The target is 4-carboxymuconolactone decarboxylase from Sphaerotilaceae.

Target sequence: MNTPQDDTRFERGLALLREIELDLGNEHGLLHGMRVHAPRFKRRTIEMFGDFYAGEQTVDLKTKLLLAVAHASHQASDEGLLEFHIGAALKAGWSQVQVVEVLELAAAFAGWQTAIRAVQIAVRTFEKCASAEKK

Starting minibinder: SLKKKFLDELEQLERELNEAFDGIADQAIKHGGSLKNYLSAVKKDAVALAKKIKDTVKKVKRGDDPDDVQDDIDSIKRELRQIKRYLDYLD

Predicted starting complex, target first:
């Protein structure tokens, strides 16, 4: 049973993603391909982004996006989520140096291999961003 | 010629933008107005981009500086890519 509130959360999540997503030269969004097999999960994930990042927040959006980089750096398997959040942090005004410093901290909490991989993903993301500006 | 190359590229970008307009309309029908604010924002971006393509075509035809034309084309490509991603979240 859908209510006006459920539709409001979805639209808010879509608007948030439009606001924070950095162009990395891609035409597909973070959640591409979920429509056929996981449409409800795709919708709920978009709503969650709006719930956590949009609206009245005590930790400002710019700070949350850098914290999200730190959290995503501990993800074992999916470069896409970390790449997305590195882009969003850059778009919000964080520097490449600041992003890298946060990722290096992952060595203390998630292990040195995790931190190496996270920094390598950041390097590739920076290259994608630069290439996308030239495209 | 360079003029022909620019005009062909702008024509392709305009075709892709027209497909995006169709996608916006399809999503508006599919969602029955529940995403009106989001789709209106995407449509506003697409309308502005259509104007930029038209203005760039005029620059090419009157022989404006090719570097300025290329900068406009690069901007059009980035903006079109963004519009496509905004629709992809709904797909």
């Amino acid at each position: 049973m859908n209510t006006p509130q459920d539709d409001t959360r979805f639209e808010r999540g879509l608007a948030l993603l439009r606001e924070i997503e950095l162009d990395l030269g891609n035409e597909h969004g973070l959640l591409h391909g979920m429509r056929v097999h996981a449409p409800r999960f795709k919708r709920r994930t978009i709503e969650m982004f709006g719930d956590f990042y949009a609206g009245e927040q005590t930790v400002d959006l710019k700070t949350k996006l850098l914290l999200a980089v730190a959290h995503a750096s501990h993800q074992a398997s999916d470069e896409g989520l970390l790449e997305f959040h590195i882009g969003a942090a850059l778009k919000a005004g964080w520097s490449q140096v600041q992003v890298v410093e946060v990722l290096e901290l992952a060595a203390a909490f998630a292990g040195w291999q995790t931190a190496i991989r996270a920094v390598q993903i950041a390097v590739r993301t920076f290259e994608k961003c630069a290439s996308a500006e030239k495209k | 010629s360079l003029k022909k190359k620019f005009l062909d590229e702008l024509e392709q970008l305009e075709r892709e933008l027209n497909e995006a307009f169709d996608g916006i309309a399809d999503q508006a029908i599919k969602h029955g107005g529940s995403l009106k604010n989001y789709l209106s924002a995407v449509k506003k971006d697409a309308v502005a981009l259509a104007k930029k393509i038209k203005d760039t075509v005029k620059k090419v035809k009157r022989g404006d500086d090719p570097d300025d034309v290329q900068d406009d084309i690069d901007s059009i490509k980035r903006e079109l890519r963004q519009i496509k991603r905004y629709l992809d979240y709904l797909d």

All structures and binding effects described here were computed, and none was measured.

The first step changed the binder's tyrosine 89 to histidine. In the starting design, which served as the baseline, this third-helix residue lay against the target's Leu17, Glu21, Gly29, Leu30 and Leu31, hydrogen bonding to Glu21 and the Leu30 backbone. The mutation was predicted to be tolerated, without a gain, so the baseline stood. Histidine kept only the Leu17 contact and the Glu21 bond, suggesting that a smaller polar ring could do the essential work.

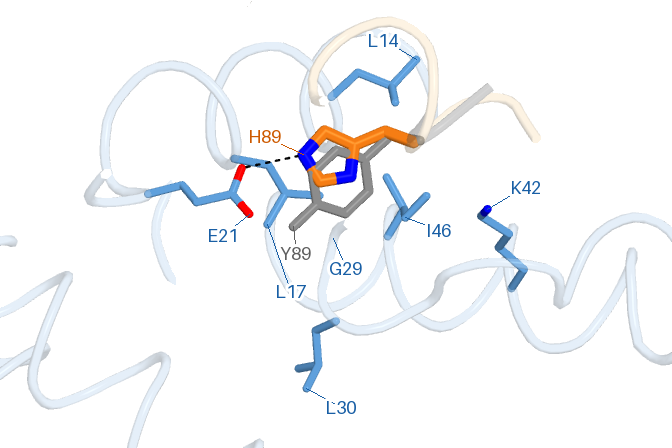
Tyrosine 89 to histidine near the target's Leu17, Glu21 and Leu30, with the old side chain gray, the new one orange and target residues blue. Only one of the repeated predictions is pictured each time, with dashes for its possible hydrogen bonds; only those that persist from model to model count as bonds in the text.

The second step took the same well-surrounded residue from tyrosine 89 to glycine. Predicted affinity decreased sharply, and no reliable bound arrangement emerged. Losing the ring altogether probably left a gap at the interface, and glycine may also have loosened the helix.

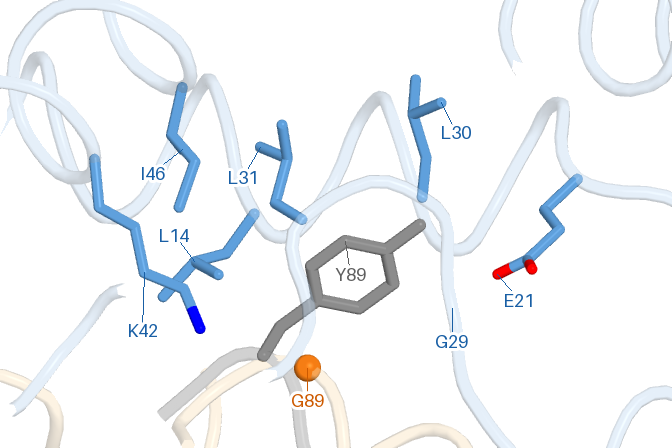
Tyrosine 89 to glycine, with the target's Glu21, Leu30 and Leu31.

Next came histidine 31 to alanine, at a site in the binder's first helix with no consistent target contact. Computed binding was essentially unchanged. Alanine also stayed clear of the target, so there was apparently little to gain or lose.

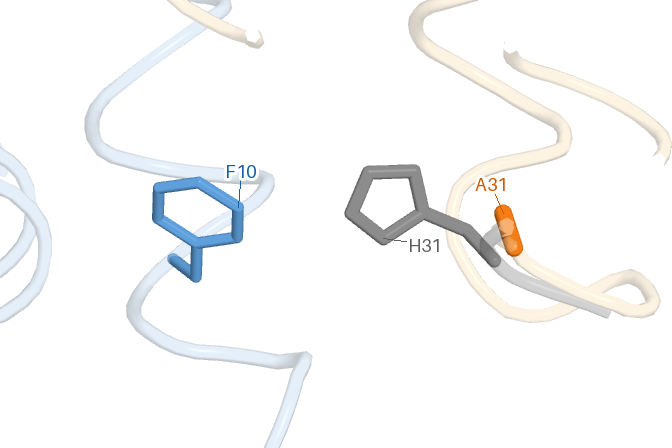
Histidine 31 to alanine, with the target's Phe10.

Arginine 81 to glutamine altered a third-helix residue that formed a salt bridge with the target's Asp23, rested on Gly25 and Glu27, and hydrogen bonded to the Ala132 backbone. The variant was a poorer predicted binder. Glutamine only grazed the target's Asn26 and Glu27, probably being too short, and lacking the charge, to engage this acidic loop.

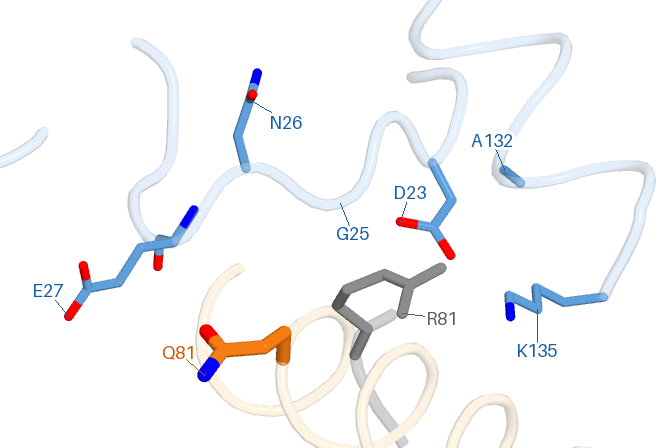
Arginine 81 to glutamine, with the target's Asp23, Glu27 and Ala132.

One helical turn along, the next step changed arginine 85 to proline. The arginine had paired with the target's Glu21 and Asp23, lain along Asn26, Glu27 and His28, and donated a hydrogen bond to the Asn26 backbone. This mutation was predicted to destabilize the complex severely. The binder could no longer be placed with confidence, plausibly because proline both removed the salt bridges and distorted the helix.

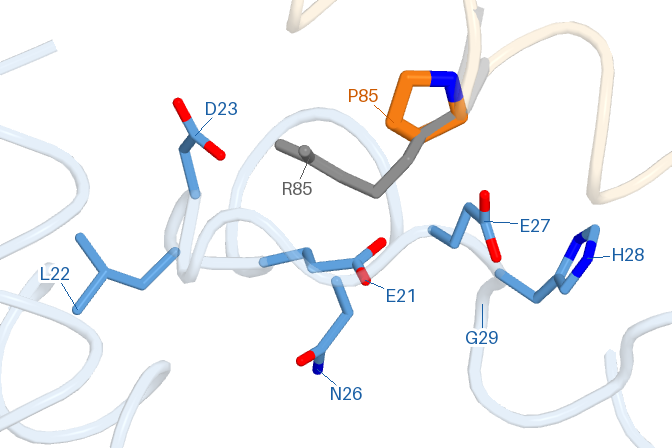
Arginine 85 to proline, with the target's Glu21, Asp23 and Asn26.

Aspartate 88 to tryptophan followed, near the end of the same binder helix. Aspartate had hydrogen bonded to the target's His28, His32 and Gly29 backbone, while its own backbone bonded to Lys42. Computed binding went down. Tryptophan touched His32 and kept the Lys42 bond but lost the others, and its bulk likely fitted poorly against the loop.

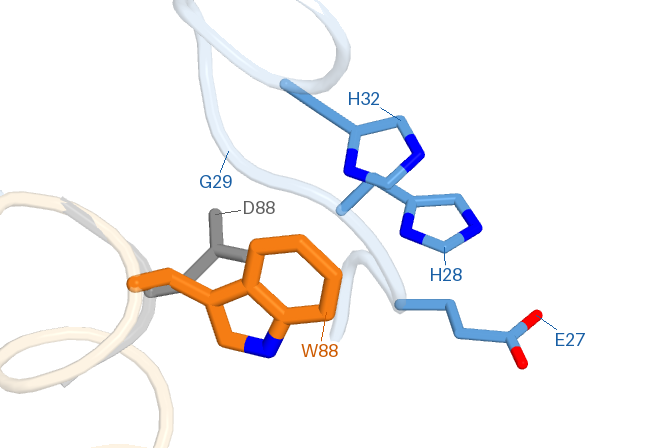
Aspartate 88 to tryptophan, with the target's His28, Gly29 and His32.

The same histidine-facing residue was then changed from aspartate 88 to serine. The substitution was predicted to be tolerated, with no advantage. Serine still touched both target histidines and retained the Gly29 and Lys42 bonds. Small size and polarity therefore seemed more important here than negative charge.

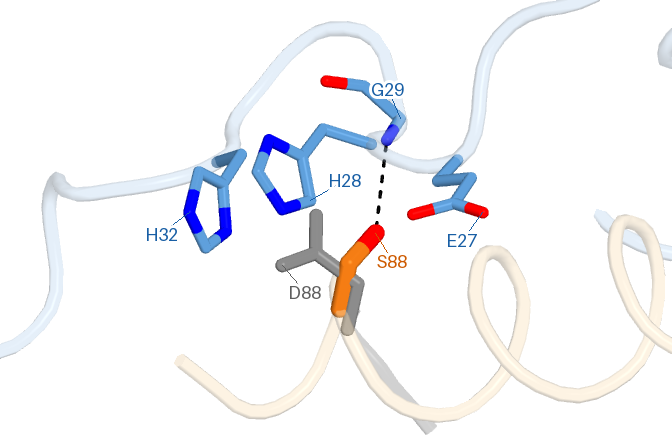
Aspartate 88 to serine, with the target's His28, Gly29 and His32.

Arginine 81 to lysine returned to the binder residue that paired with the target's Asp23. Predicted affinity decreased steeply, more than with glutamine. Lysine merely brushed the target's Gly25, Asn26 and Glu27 and formed no salt bridge. Positive charge alone was apparently insufficient, and the site may need arginine's reach and flat, multiply bonding guanidinium group. The contacts did not explain why lysine fared worse than glutamine.

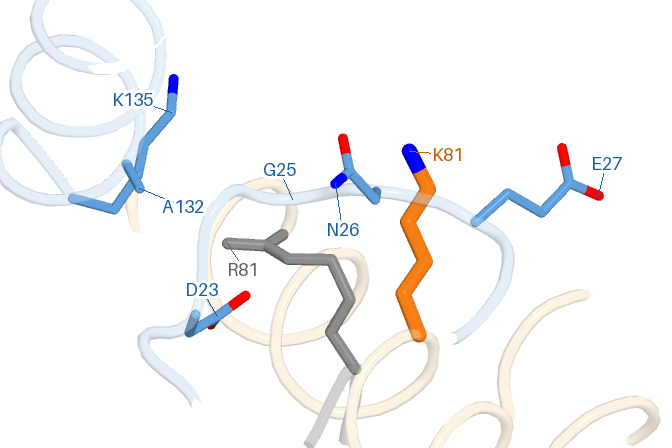
Arginine 81 to lysine, with the target's Asp23, Gly25 and Glu27.

Earlier in the third helix, aspartate 74 to glutamine replaced a residue resting against the target's terminal Lys135. Computed binding held about level. Glutamine bonded to the backbone of the target's Lys134 instead, an exchange that probably mattered little at a chain end. The starting design remained the baseline.

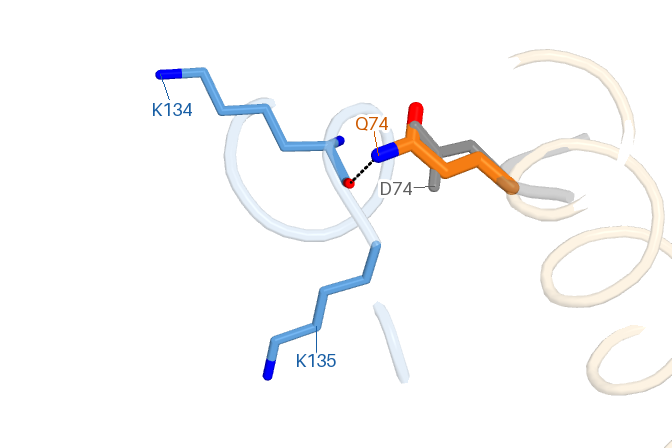
Aspartate 74 to glutamine, with the target's Lys134 and Lys135.

In the binder's second helix, leucine 35 to isoleucine modified a side chain packed against the target's Phe10, Glu11 and Leu14. The mutation was predicted to stabilize the complex and entered the baseline. Isoleucine touched the same residues, so the contacts offered no explanation, although its different branching may have fitted this largely nonpolar patch more closely.

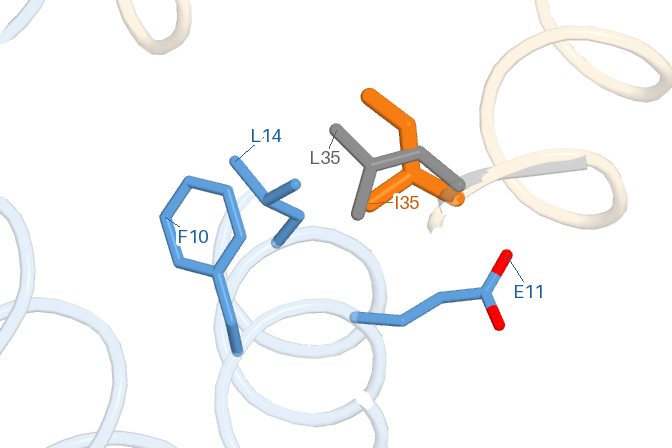
Leucine 35 to isoleucine, with the target's Phe10, Glu11 and Leu14.

Glutamine 82 to methionine was made on that background, at a third-helix site that scarcely reached the target's Asp23. Predicted affinity increased, and this mutation too was carried forward. Methionine packed against the target's Glu21 and Asp23. The binder's Arg85 gained packing with the target's Glu21 and Gly29, while the binder's Arg81 let go of Glu27 and Ala132. A flexible nonpolar chain can lie along the carbon portions of acidic residues, which may account for the gain.

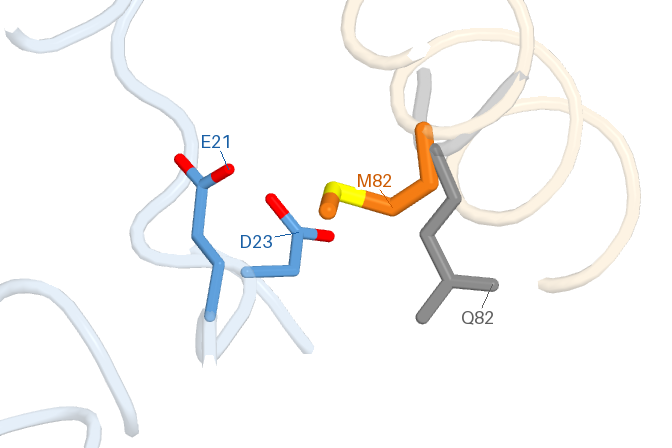
Glutamine 82 to methionine, with the target's Glu21 and Asp23.

Isoleucine 76 to valine shortened a third-helix residue that made no lasting contact with the target. The variant was a comparable predicted binder and was not kept. Valine also lay away from the interface, where one carbon fewer presumably made little difference.

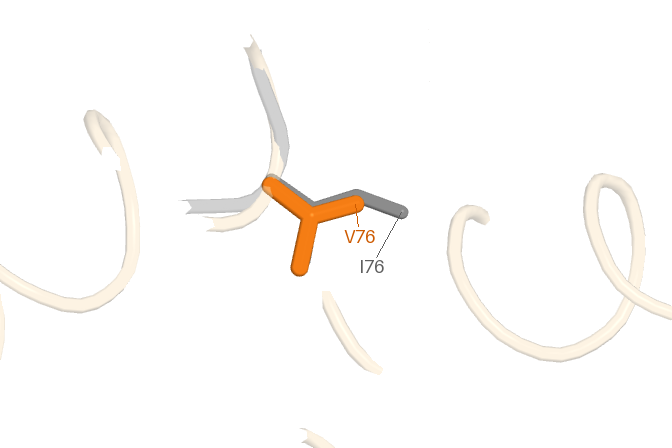
Isoleucine 76 to valine, with no target residue near enough to be drawn.

At the end of that helix, leucine 90 to alanine trimmed a side chain touching the target's Phe10 and Leu14. This was predicted to be advantageous, and the baseline now carried Ile35, Met82 and Ala90. Alanine kept only the Leu14 contact, but the binder's His31 now reached Phe10, its Arg78 bonded to the target's Ala132 backbone, and its Tyr89 gained packing with Glu21. Removing bulk may have let the surrounding surfaces settle together.

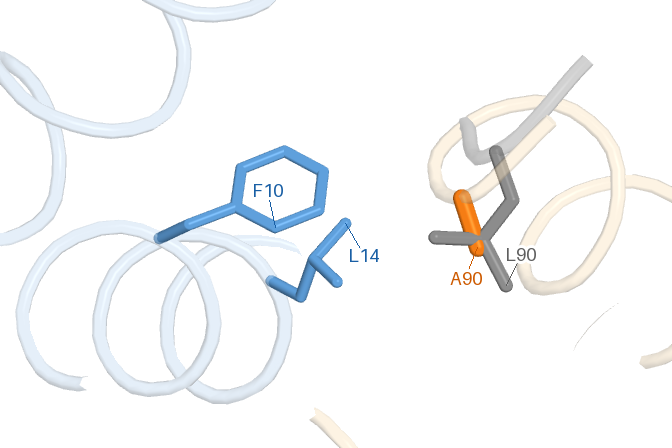
Leucine 90 to alanine, with the target's Phe10 and Leu14.

The next step, asparagine 37 to leucine, concerned a second-helix residue that held the target's Glu11 through a backbone hydrogen bond. Computed binding stayed much the same, and so did the baseline. Leucine preserved the bond, as expected for an interaction that does not use the side chain.

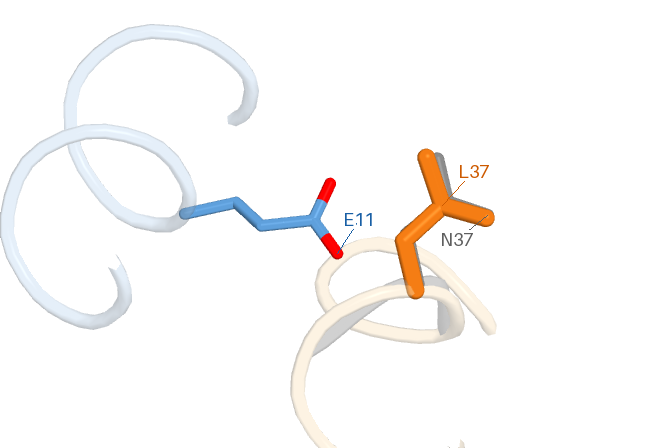
Asparagine 37 to leucine, with the target's Glu11.

Arginine 85 to glutamate reversed the charge of a binder residue that by now paired with the target's Glu21, touched Gly29 and bonded to the Asn26 backbone. The reversal was predicted to be damaging. Glutamate kept only the Gly29 contact and placed its negative charge beside Glu21, probably turning attraction into repulsion. Since glutamate suits helices, the loss suggested that arginine's own interactions mattered here.

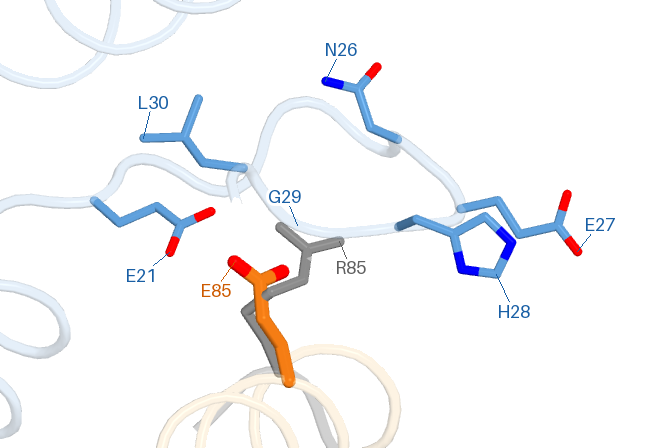
Arginine 85 to glutamate, with the target's Glu21, Asn26 and Gly29.

Aspartate 71 to leucine involved a third-helix position without a persistent partner on the target. Predicted affinity hardly moved. Leucine found no partner either, so the added nonpolar surface apparently had nothing to bury itself against, and the mutation was dropped.

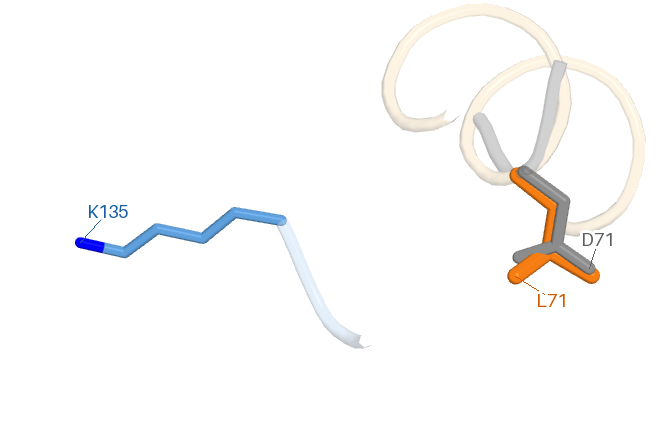
Aspartate 71 to leucine, with the target's Lys135.

Tyrosine 89 to histidine was then tried on the current baseline. Here the binder's tyrosine touched the target's Leu17, Glu21 and Leu31, with a hydrogen bond to Glu21 and another from its backbone to Lys42. Once again the mutation was predicted to be tolerated but was not adopted. Histidine retained just the Leu17 contact and the Lys42 bond, implying that a ring against Leu17 mattered more than the bond to Glu21.

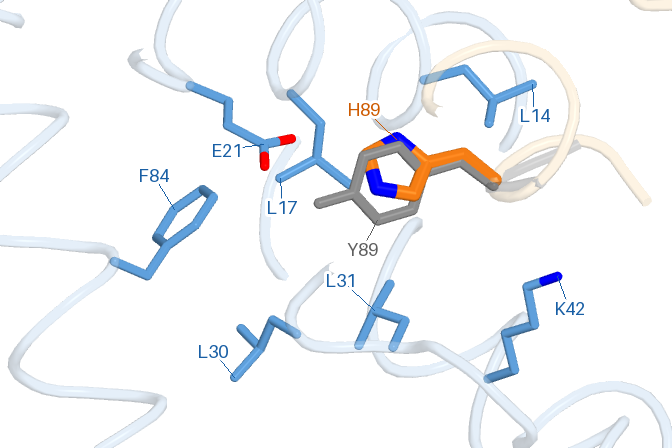
Tyrosine 89 to histidine, with the target's Leu17, Glu21 and Lys42.

Asparagine 37 to lysine put a positive charge on the binder residue whose backbone bonded to the target's Glu11. Computed binding showed no clear change, leaving the baseline in place. Lysine kept that bond and added no salt bridge, further evidence that this side chain contributed little.

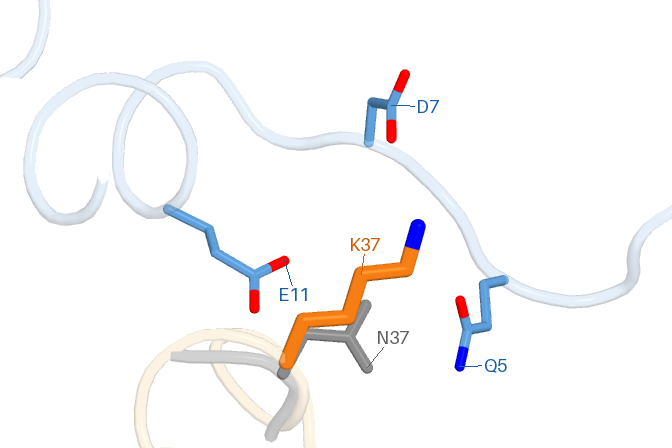
Asparagine 37 to lysine, with the target's Asp7 and Glu11.

Tyrosine 38 to phenylalanine removed the hydroxyl from a second-helix ring lying across the target's Glu11, Leu14, Ala15 and Arg18, with its backbone bonded to Glu11. The effect on predicted affinity was negligible, and tyrosine was retained. Phenylalanine reproduced all of these contacts, so the hydroxyl appeared dispensable.

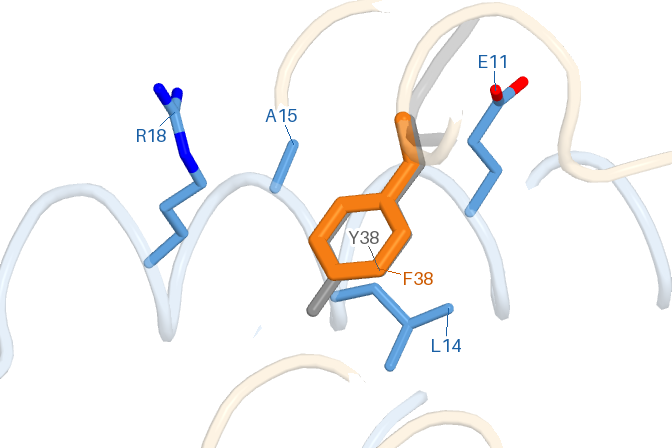
Tyrosine 38 to phenylalanine, with the target's Glu11, Leu14, Ala15 and Arg18.

The best design combined leucine 35 to isoleucine, glutamine 82 to methionine and leucine 90 to alanine. It was a far better predicted binder than the starting design, with a confidently modelled interface.

Final minibinder: SLKKKFLDELEQLERELNEAFDGIADQAIKHGGSIKNYLSAVKKDAVALAKKIKDTVKKVKRGDDPDDVQDDIDSIKRELRMIKRYLDYAD

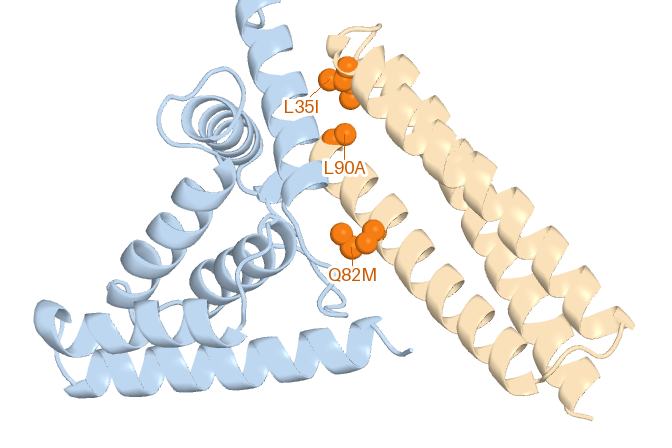
The final complex, with the target pale blue, the binder pale orange and the side chains that differ from the start shown as orange spheres.

For this target, the predictions favored arginines at binder positions 81 and 85, facing the target's Asp23 and Glu21, with methionine beside them at 82. They also favored well-fitted packing along the target helix bearing Phe10, Leu14 and Leu17: isoleucine at binder position 35, a small alanine at 90, and a ring at 89, where tyrosine and histidine performed alike. Either tyrosine or phenylalanine served at 38, and position 88 suited a small polar residue near the target's His28 and His32. Changes at binder positions 31, 37, 71, 74 and 76 made little computed difference, though 31 was varied only before it reached the target's Phe10. The predictions argued against glycine at 89, tryptophan at 88, proline or negative charge at 85, and glutamine or even lysine at 81.